Biochemist: A tryptophan sits among leucines on the strands of this site, in a STAS domain-containing protein from Hymenobacter.

The target is: MTTVFHELLPDSYLIILAPGSDEHSEAALAHRLRCAERSGKPEVWVDCSMLEELSNEAARLLWDSHYQLQEQFARLVLVHVAEPVKKVLLAQHLGPTPRIVPTLLDAARQAPATLRAEARARLLVHH

The starting minibinder, 75 residues long, is: KAAAKKRRREIIRILMRFFKDSRGAKELVRYFARHPKKYNKAKDTLSFLFLVRIRRRGDDDDDDDAFARFERLLR

Co-folded model of the target and the binder:
């Protein structure tokens, strides 16, 4: 079961996953992924940094969204995926995997050039 | 100990006002207010959201101070 937060960014729909207390449904994740698919954003970012495990249902929902986004010429990007979560995702491997990046800054570096360059320059500020 | 807890609560209130236009970011801040030990797992996420909003609003010295306080809270 997964608690779900989200944030709209200029060129991405950010979904943030946290462990939840409701054990019987991934309905919140399913709803949020459908919203992201309808948003028209070129990328959907799923931040997995708080997860040490992933249910098989959540993995299936992420794969379904990956394929749906490809049909829309958009991308699913997974951020900060721990090895146990990656194992669950790869166990359901049905084709080309979603892009996995270590950090949200890495996701921003690979976003579409127009807003990616501007957002990256402002966020990095030569740190 | 009590002073540190009170300061954390004040910083959380500042963050709630900073993210007033984002229901999702506010709910995330409330989540960490209730689960302070989980902050370290998601501090990069909150820091990223903070930086994005500061940069989109321009350079504001008050926002830079709030960000510095927020980073200290996460460490």
């Amino acid at each position: 079961m997964t608690t779900v937060f989200h944030e709209l960014l200029p060129d991405s729909y950010l979904i943030i996953l946290a462990p939840g207390s409701d054990e019987h449904s991934e309905a919140a994740l399913a709803h949020r992924l459908r919203c992201a698919e309808r948003s028209g954003k070129p990328e959907v970012w799923v931040d997995c940094s708080m997860l040490e495990e992933l249910s098989n249902e959540a993995a299936r929902l992420l794969w379904d969204s990956h394929y749906q986004l490809q049909e829309q010429f958009a991308r699913l990007v997974l951020v900060h995926v721990a090895e146990p979560v990656k194992k669950v995702l790869l166990a359901q491997h049905l084709g080309p995997t979603p892009r996995i990046v270590p950090t949200l800054l890495d996701a921003a570096r690979q976003a579409p050039a127009t807003l990616r360059a501007e957002a990256r320059a402002r966020l990095l500020v030569h740190h | 100990k009590a002073a540190a807890k009170k300061r954390r609560r004040e910083i959380i209130r500042i963050l709630m006002r900073f993210f007033k236009d984002s229901r999702g970011a506010k709910e995330l801040v409330r989540y960490f207010a209730r689960h302070p030990k989980k902050y370290n797992k998601a501090k990069d996420t909150l820091s990223f959201l903070f930086l994005v909003r500061i940069r989109r609003r321009g350079d504001d010295d008050d926002d830079d101070d709030a960000f510095a306080r927020f980073e200290r809270l996460l460490r």

How are its variants judged?

Structural biologist: Every structure is computed, and every binding outcome is estimated from those structures, with nothing measured. Each variant is made from the running best and compared with it.

Biochemist: Take F48V, in the binder's third helix.

Structural biologist: F48 rests against target L9, W45, L104 and L105. Valine gives a predicted loss, and the binder can't be placed reliably. Its small side chain probably can't cover that hydrophobic patch as the ring does.

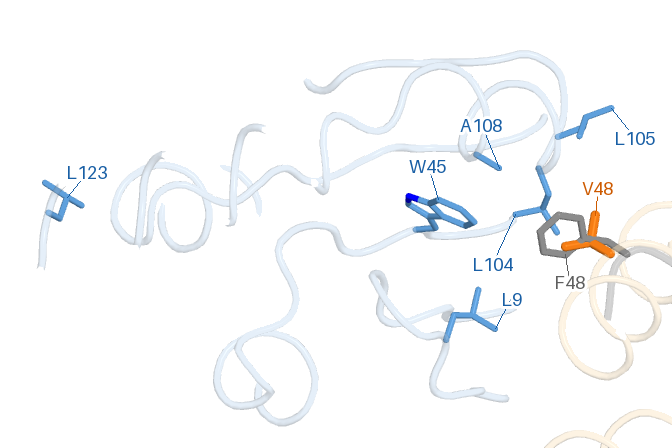
F48V, with the old side chain gray, the new one orange, and target residues including L9, W45, L104 and L105 blue. Only one of the repeated predictions is pictured each time, with dashes for its possible hydrogen bonds; the text goes by what most predictions agree on, which may be fewer bonds.

Biochemist: What about L28I+A42S+L49F?

Structural biologist: L28, in helix 2, touches target F5, while A42 and L49, in helix 3, meet target M50 and E7 respectively. Predicted binding is much weaker, with no dependable pose. Reshaping three contacts may spoil the fit, but no single edit can be blamed.

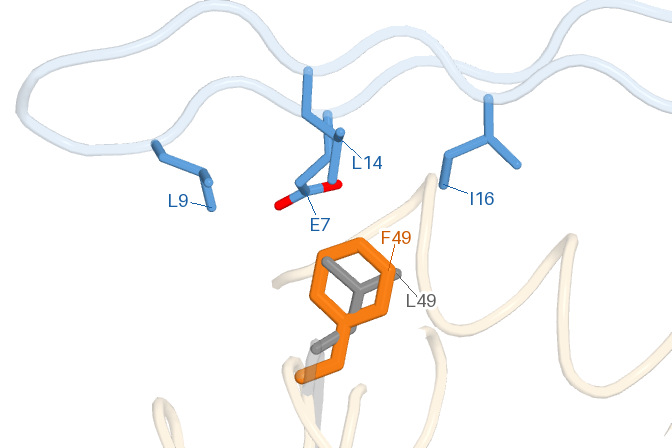
L49F with target E7, L9, L14 and I16.

Biochemist: And Y31I?

Structural biologist: Y31, in helix 2, lies against target F5 and A18. This is a large predicted gain and becomes the running best. The binder shifts, setting I31 against target T3, A18, P19 and M50. Binder A25 and L49 now reach target F5, and K38 reaches target E52, though F32 leaves target M50. The smaller, branched side chain may let the helices settle more snugly.

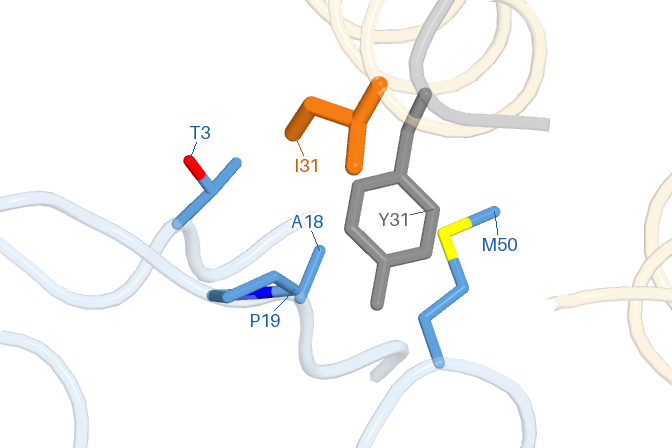
Y31I with target T3, A18, P19 and M50, the old binder overlaid on the new pose.

Biochemist: How does L49F+L51I+R75Q fare?

Structural biologist: L49 touches target F5 and E7; L51 and the terminal R75 have no lasting contact. The variant comes out far behind in the prediction, its placement uncertain. Both variants containing L49F lack a reliable pose, hinting that the ring is too bulky, though neither isolates it.

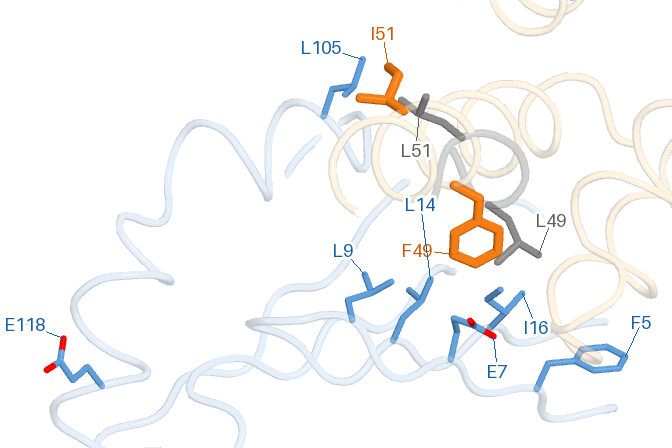
L49F+L51I with target residues including F5, E7, L9 and I16.

Biochemist: What does K38E do?

Structural biologist: K38, in helix 3, lies against target E52 and forms a salt bridge with it. The predicted loss is large. E38 holds no steady contact, presumably because an attractive charge pair has become a repulsive one.

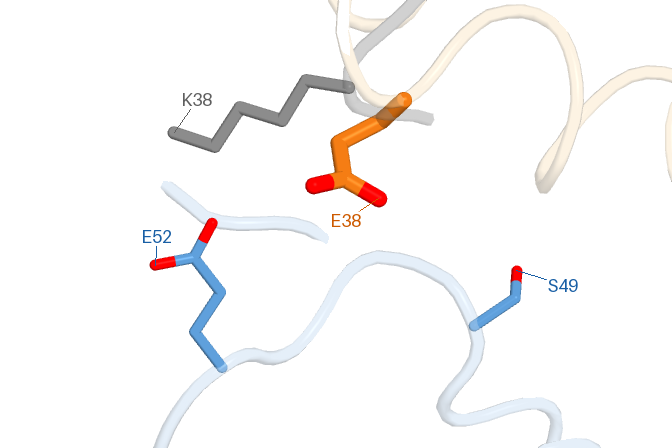
K38E with target S49 and E52.

Biochemist: And A2S+I54K+D65R?

Structural biologist: These sit in helices 1, 3 and 4, none in steady contact with the target. The variant comes out ahead in the prediction, so all three edits join Y31I in the running best. The new residues make no steady contact either, and binder I31 loses target T3. The contacts don't explain the gain.

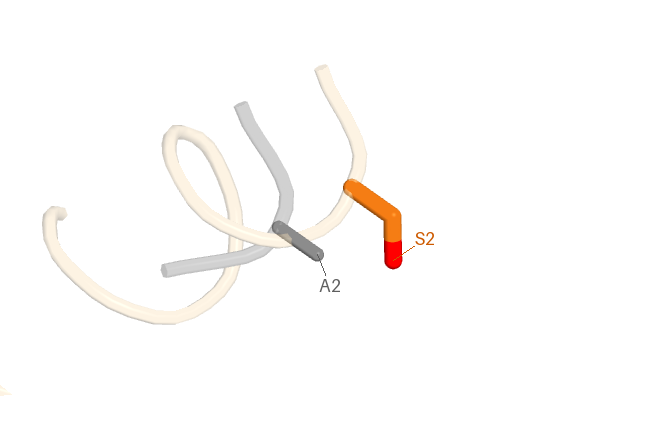
A2S, with no target residue near enough to draw.

Biochemist: What happens with S22K+G24R+V52I?

Structural biologist: Loop residue S22 has no regular partner in the running best, G24 in helix 2 grazes target F5, and V52 in helix 3 touches target L9. Predicted binding is far weaker, and no trustworthy pose emerges. All three side chains grow, so crowding is plausible.

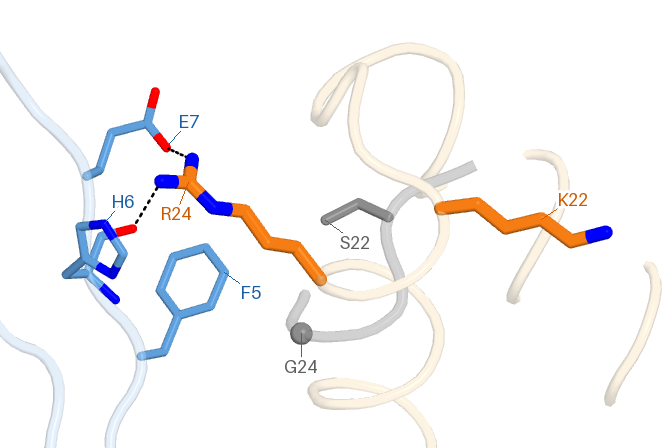
S22K+G24R with target F5, H6 and E7.

Biochemist: And G24R alone?

Structural biologist: Replacing just that glycine beside target F5 brings a large predicted loss. R24 lies on target F5 and hydrogen-bonds to target H6, but also approaches target R32. Repulsion between the arginines, or the added bulk, may outweigh the new contacts.

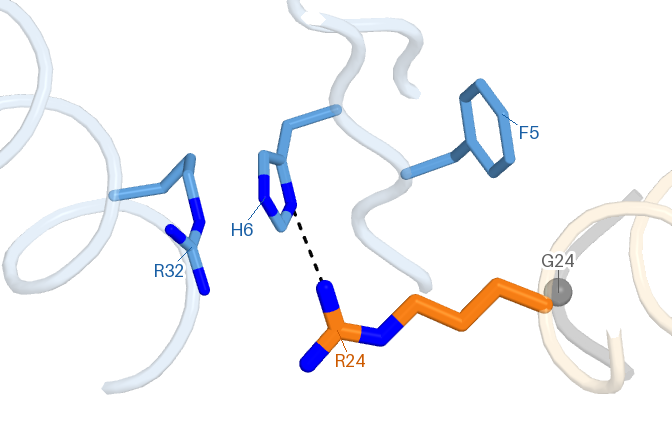
G24R with target F5, H6 and R32.

Biochemist: How about K1P+E27R+K38E?

Structural biologist: Neither the terminal K1 nor E27 in helix 2 has a steady partner; K38 touches target E52. This comes out behind in the prediction. R27 reaches target T3, while E38 sits near the like charge of target E52. Binder K41 gains bonds to target E52 and H80, but I31 and Y39 lose target M50, and T45 loses its hydrogen bond to target H80. Given its earlier result, K38E is the likeliest cause.

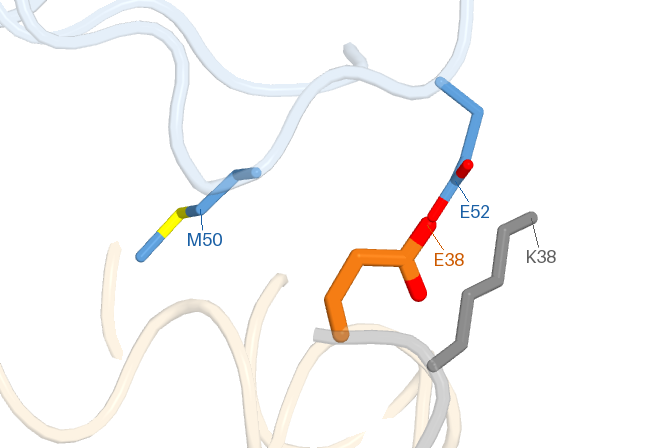
K38E with target M50 and E52.

Biochemist: What does E27R do by itself?

Structural biologist: E27 has no stable contact to give up, and predicted binding is essentially unchanged, so the running best stays. R27 touches and hydrogen-bonds to target T3, apparently to little benefit, perhaps because water competes for such bonds.

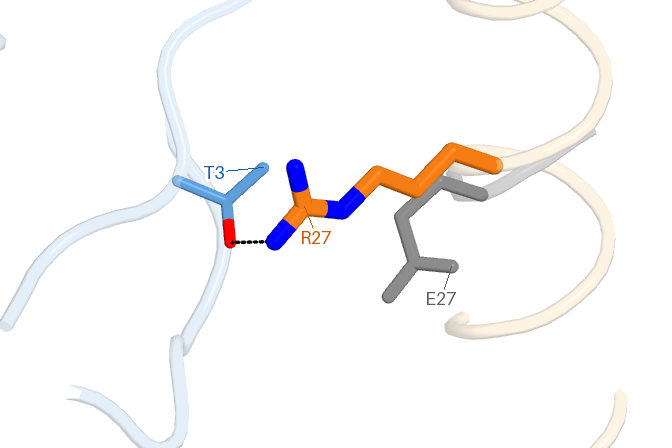
E27R with target T3.

Biochemist: And A25V+F32L+K38E?

Structural biologist: In helix 2, A25 brushes target F5 and F32 brushes target M50; K38 meets target E52. The result is a predicted loss. V25 skims target E7, L32 touches target M50, and E38 lies against target P19 and M50. Binder I31 trades target A18 and M50 for F5. The added contacts seem not to repay the disturbed ones.

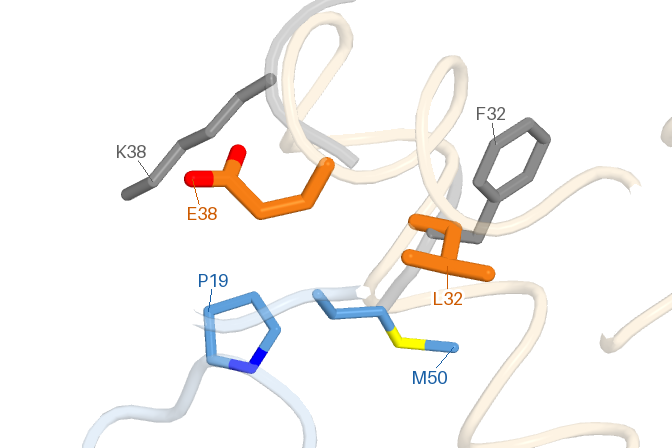
F32L+K38E with target P19 and M50, the old binder overlaid on the new pose.

Biochemist: What about K38P+R53E+R55A?

Structural biologist: All are in helix 3. K38 touches target E52, R53 forms a salt bridge with target E7, and R55 has no consistent partner. Predicted binding is much weaker. P38 only grazes target S49 and E52, E53 puts negative charge beside target E7, and binder R56 loses its hydrogen bond to the target L8 backbone. Repulsion and proline's strain on the helix could both contribute.

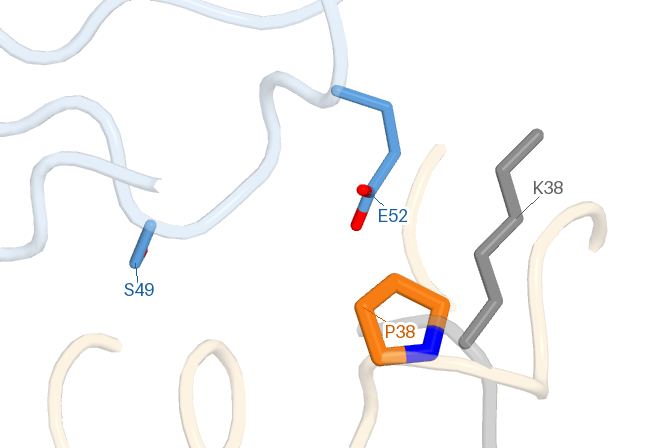
K38P with target S49 and E52.

Biochemist: And S22K on its own?

Structural biologist: S22 has no persistent target contact. Lysine there comes out far behind in the prediction, without a reliable pose. Contacts offer no explanation, though serine may help shape the loop.

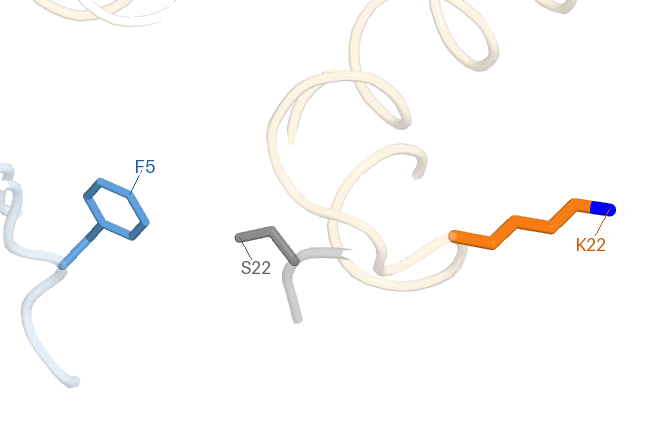
S22K with target F5, the variant overlaid on the earlier design's pose.

Biochemist: How does I31V+L49M+R56E do?

Structural biologist: I31 touches target A18, P19 and M50, and L49 touches target F5 and E7. R56, in helix 3, pairs with target E7 and bonds to the target L8 backbone. There is a large predicted loss. V31 scarcely reaches target A18 and P19, M49 moves to target I16, and E56 only brushes target P10. Thinner packing and the missing salt bridge are both plausible causes.

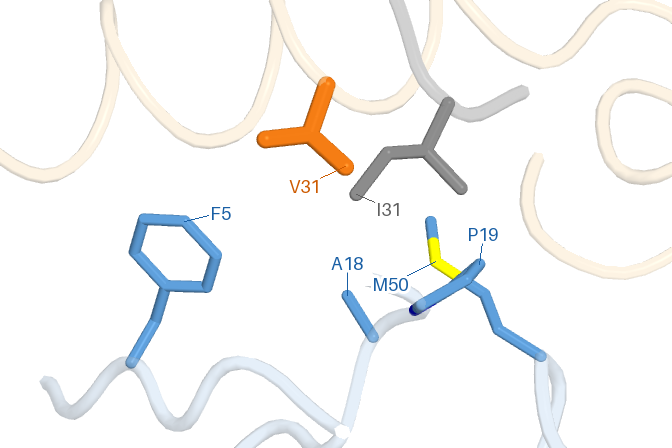
I31V with target F5, A18, P19 and M50.

Biochemist: And L28M+L51F+R55D?

Structural biologist: L28 nestles among target F5, I16 and M50; L51 and R55 lack steady contacts. Predicted binding is weaker. M28 keeps the same partners and the other two gain none, but binder I31 loses target M50 and L49 loses target F5. Methionine may unsettle its neighbours, although the other edits could matter too.

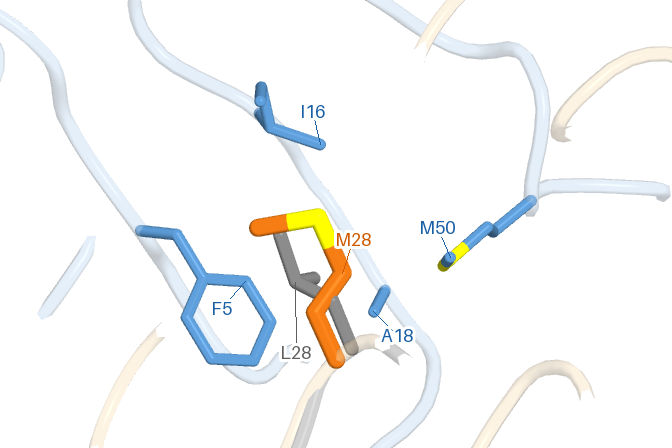
L28M with target F5, I16, A18 and M50.

Biochemist: What does K38E alone do on this running best?

Structural biologist: Here K38 rests against target E52. The variant comes out behind in the prediction. E38 stays against that glutamate, like charges together, while binder I31 and Y39 lose target M50 and T45 loses its bond to target H80. Local repulsion seems to loosen neighbouring contacts.

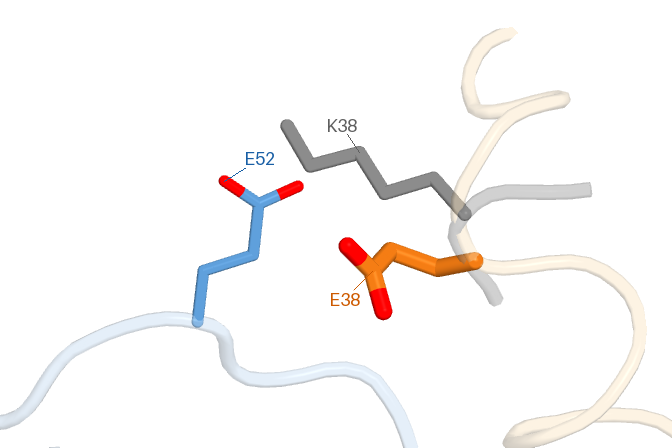
K38E with target E52.

Biochemist: What about S22L?

Structural biologist: Again, the loop serine has no steady partner. The predicted loss is large. L22 reaches target F5 and binder L49 gains target I16, but I31 loses target A18. Since lysine and leucine both fare poorly, charge alone is an unlikely explanation; the loop may prefer serine's size or polarity.

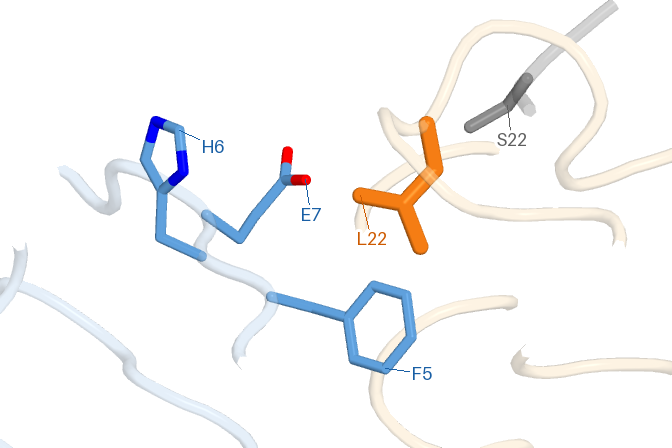
S22L with target F5, H6 and E7.

Biochemist: And A25V+K38L+R55Q?

Structural biologist: A25 skims target F5, K38 touches target E52, and R55 has no regular contact. This falls far behind in the prediction. V25 still skims target F5, while L38 turns to target M50. Binder I31 loses target A18 and M50, and L28 loses target I16. The new leucine may compete for the methionine, though its effect isn't isolated.

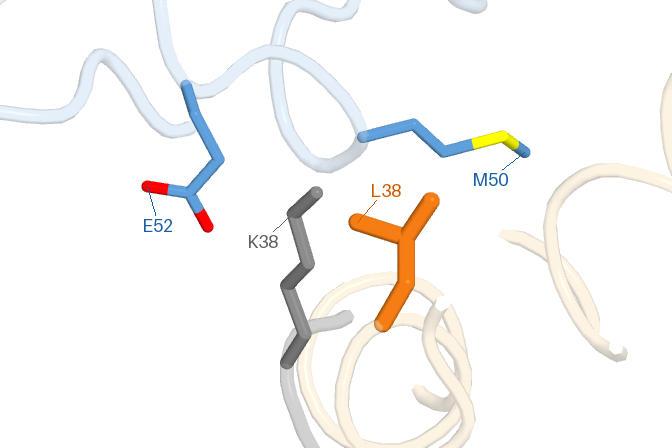
K38L with target M50 and E52.

Biochemist: How about S22A+A42E+R53T?

Structural biologist: S22 has no fixed partner, A42 sits against target M50, and R53 pairs with target E7. Predicted binding is far weaker. A22 and T53 make no steady contact. E42 still touches target M50, but binder I31 and Y39 no longer do. A charge in that hydrophobic cluster, the lost salt bridge or the altered loop could each be responsible.

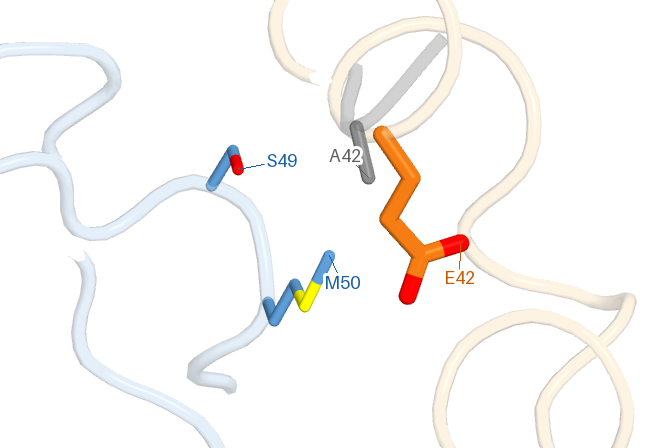
A42E with target S49 and M50.

Biochemist: Which design is best overall?

Structural biologist: The one carrying A2S+Y31I+I54K+D65R. Its interface is modelled with confidence, and its predicted binding is far stronger than the starting design's.

Its sequence is: KSAAKKRRREIIRILMRFFKDSRGAKELVRIFARHPKKYNKAKDTLSFLFLVRKRRRGDDDDDDRAFARFERLLR

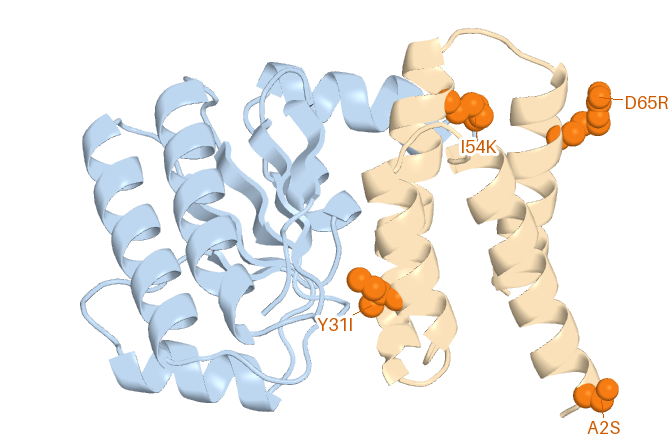
The final complex, with the target pale blue, the binder pale orange and side chains that differ from the start as orange spheres.

Biochemist: So what does this target want from a binder?

Structural biologist: The predictions favor a closely fitted hydrophobic centre. In helix 2, that means leucine at 28 against target F5, I16 and M50, and isoleucine at 31 against target A18, P19 and M50. Helix 3 surrounds the same methionine with Y39 and a small A42. Further along, it sets an aromatic F48 on target L9, W45 and L104, with L49 on target F5 and E7 and V52 on target L9. Binder T45 hydrogen-bonds to target D47, S49 and H80, though no variant tests it.

At the edges, they favor positive side chains facing the target's glutamates: K38 by target E52, and R53 and R56 by target E7. They also favor keeping the binder's S22 and G24, despite their scant contact. They disfavor glutamate at 38, valine at 48, arginine at 24 and long side chains at 22. Combined edits add more tentative warnings against phenylalanine at 49, valine at 31, and acids at 42, 53 or 56.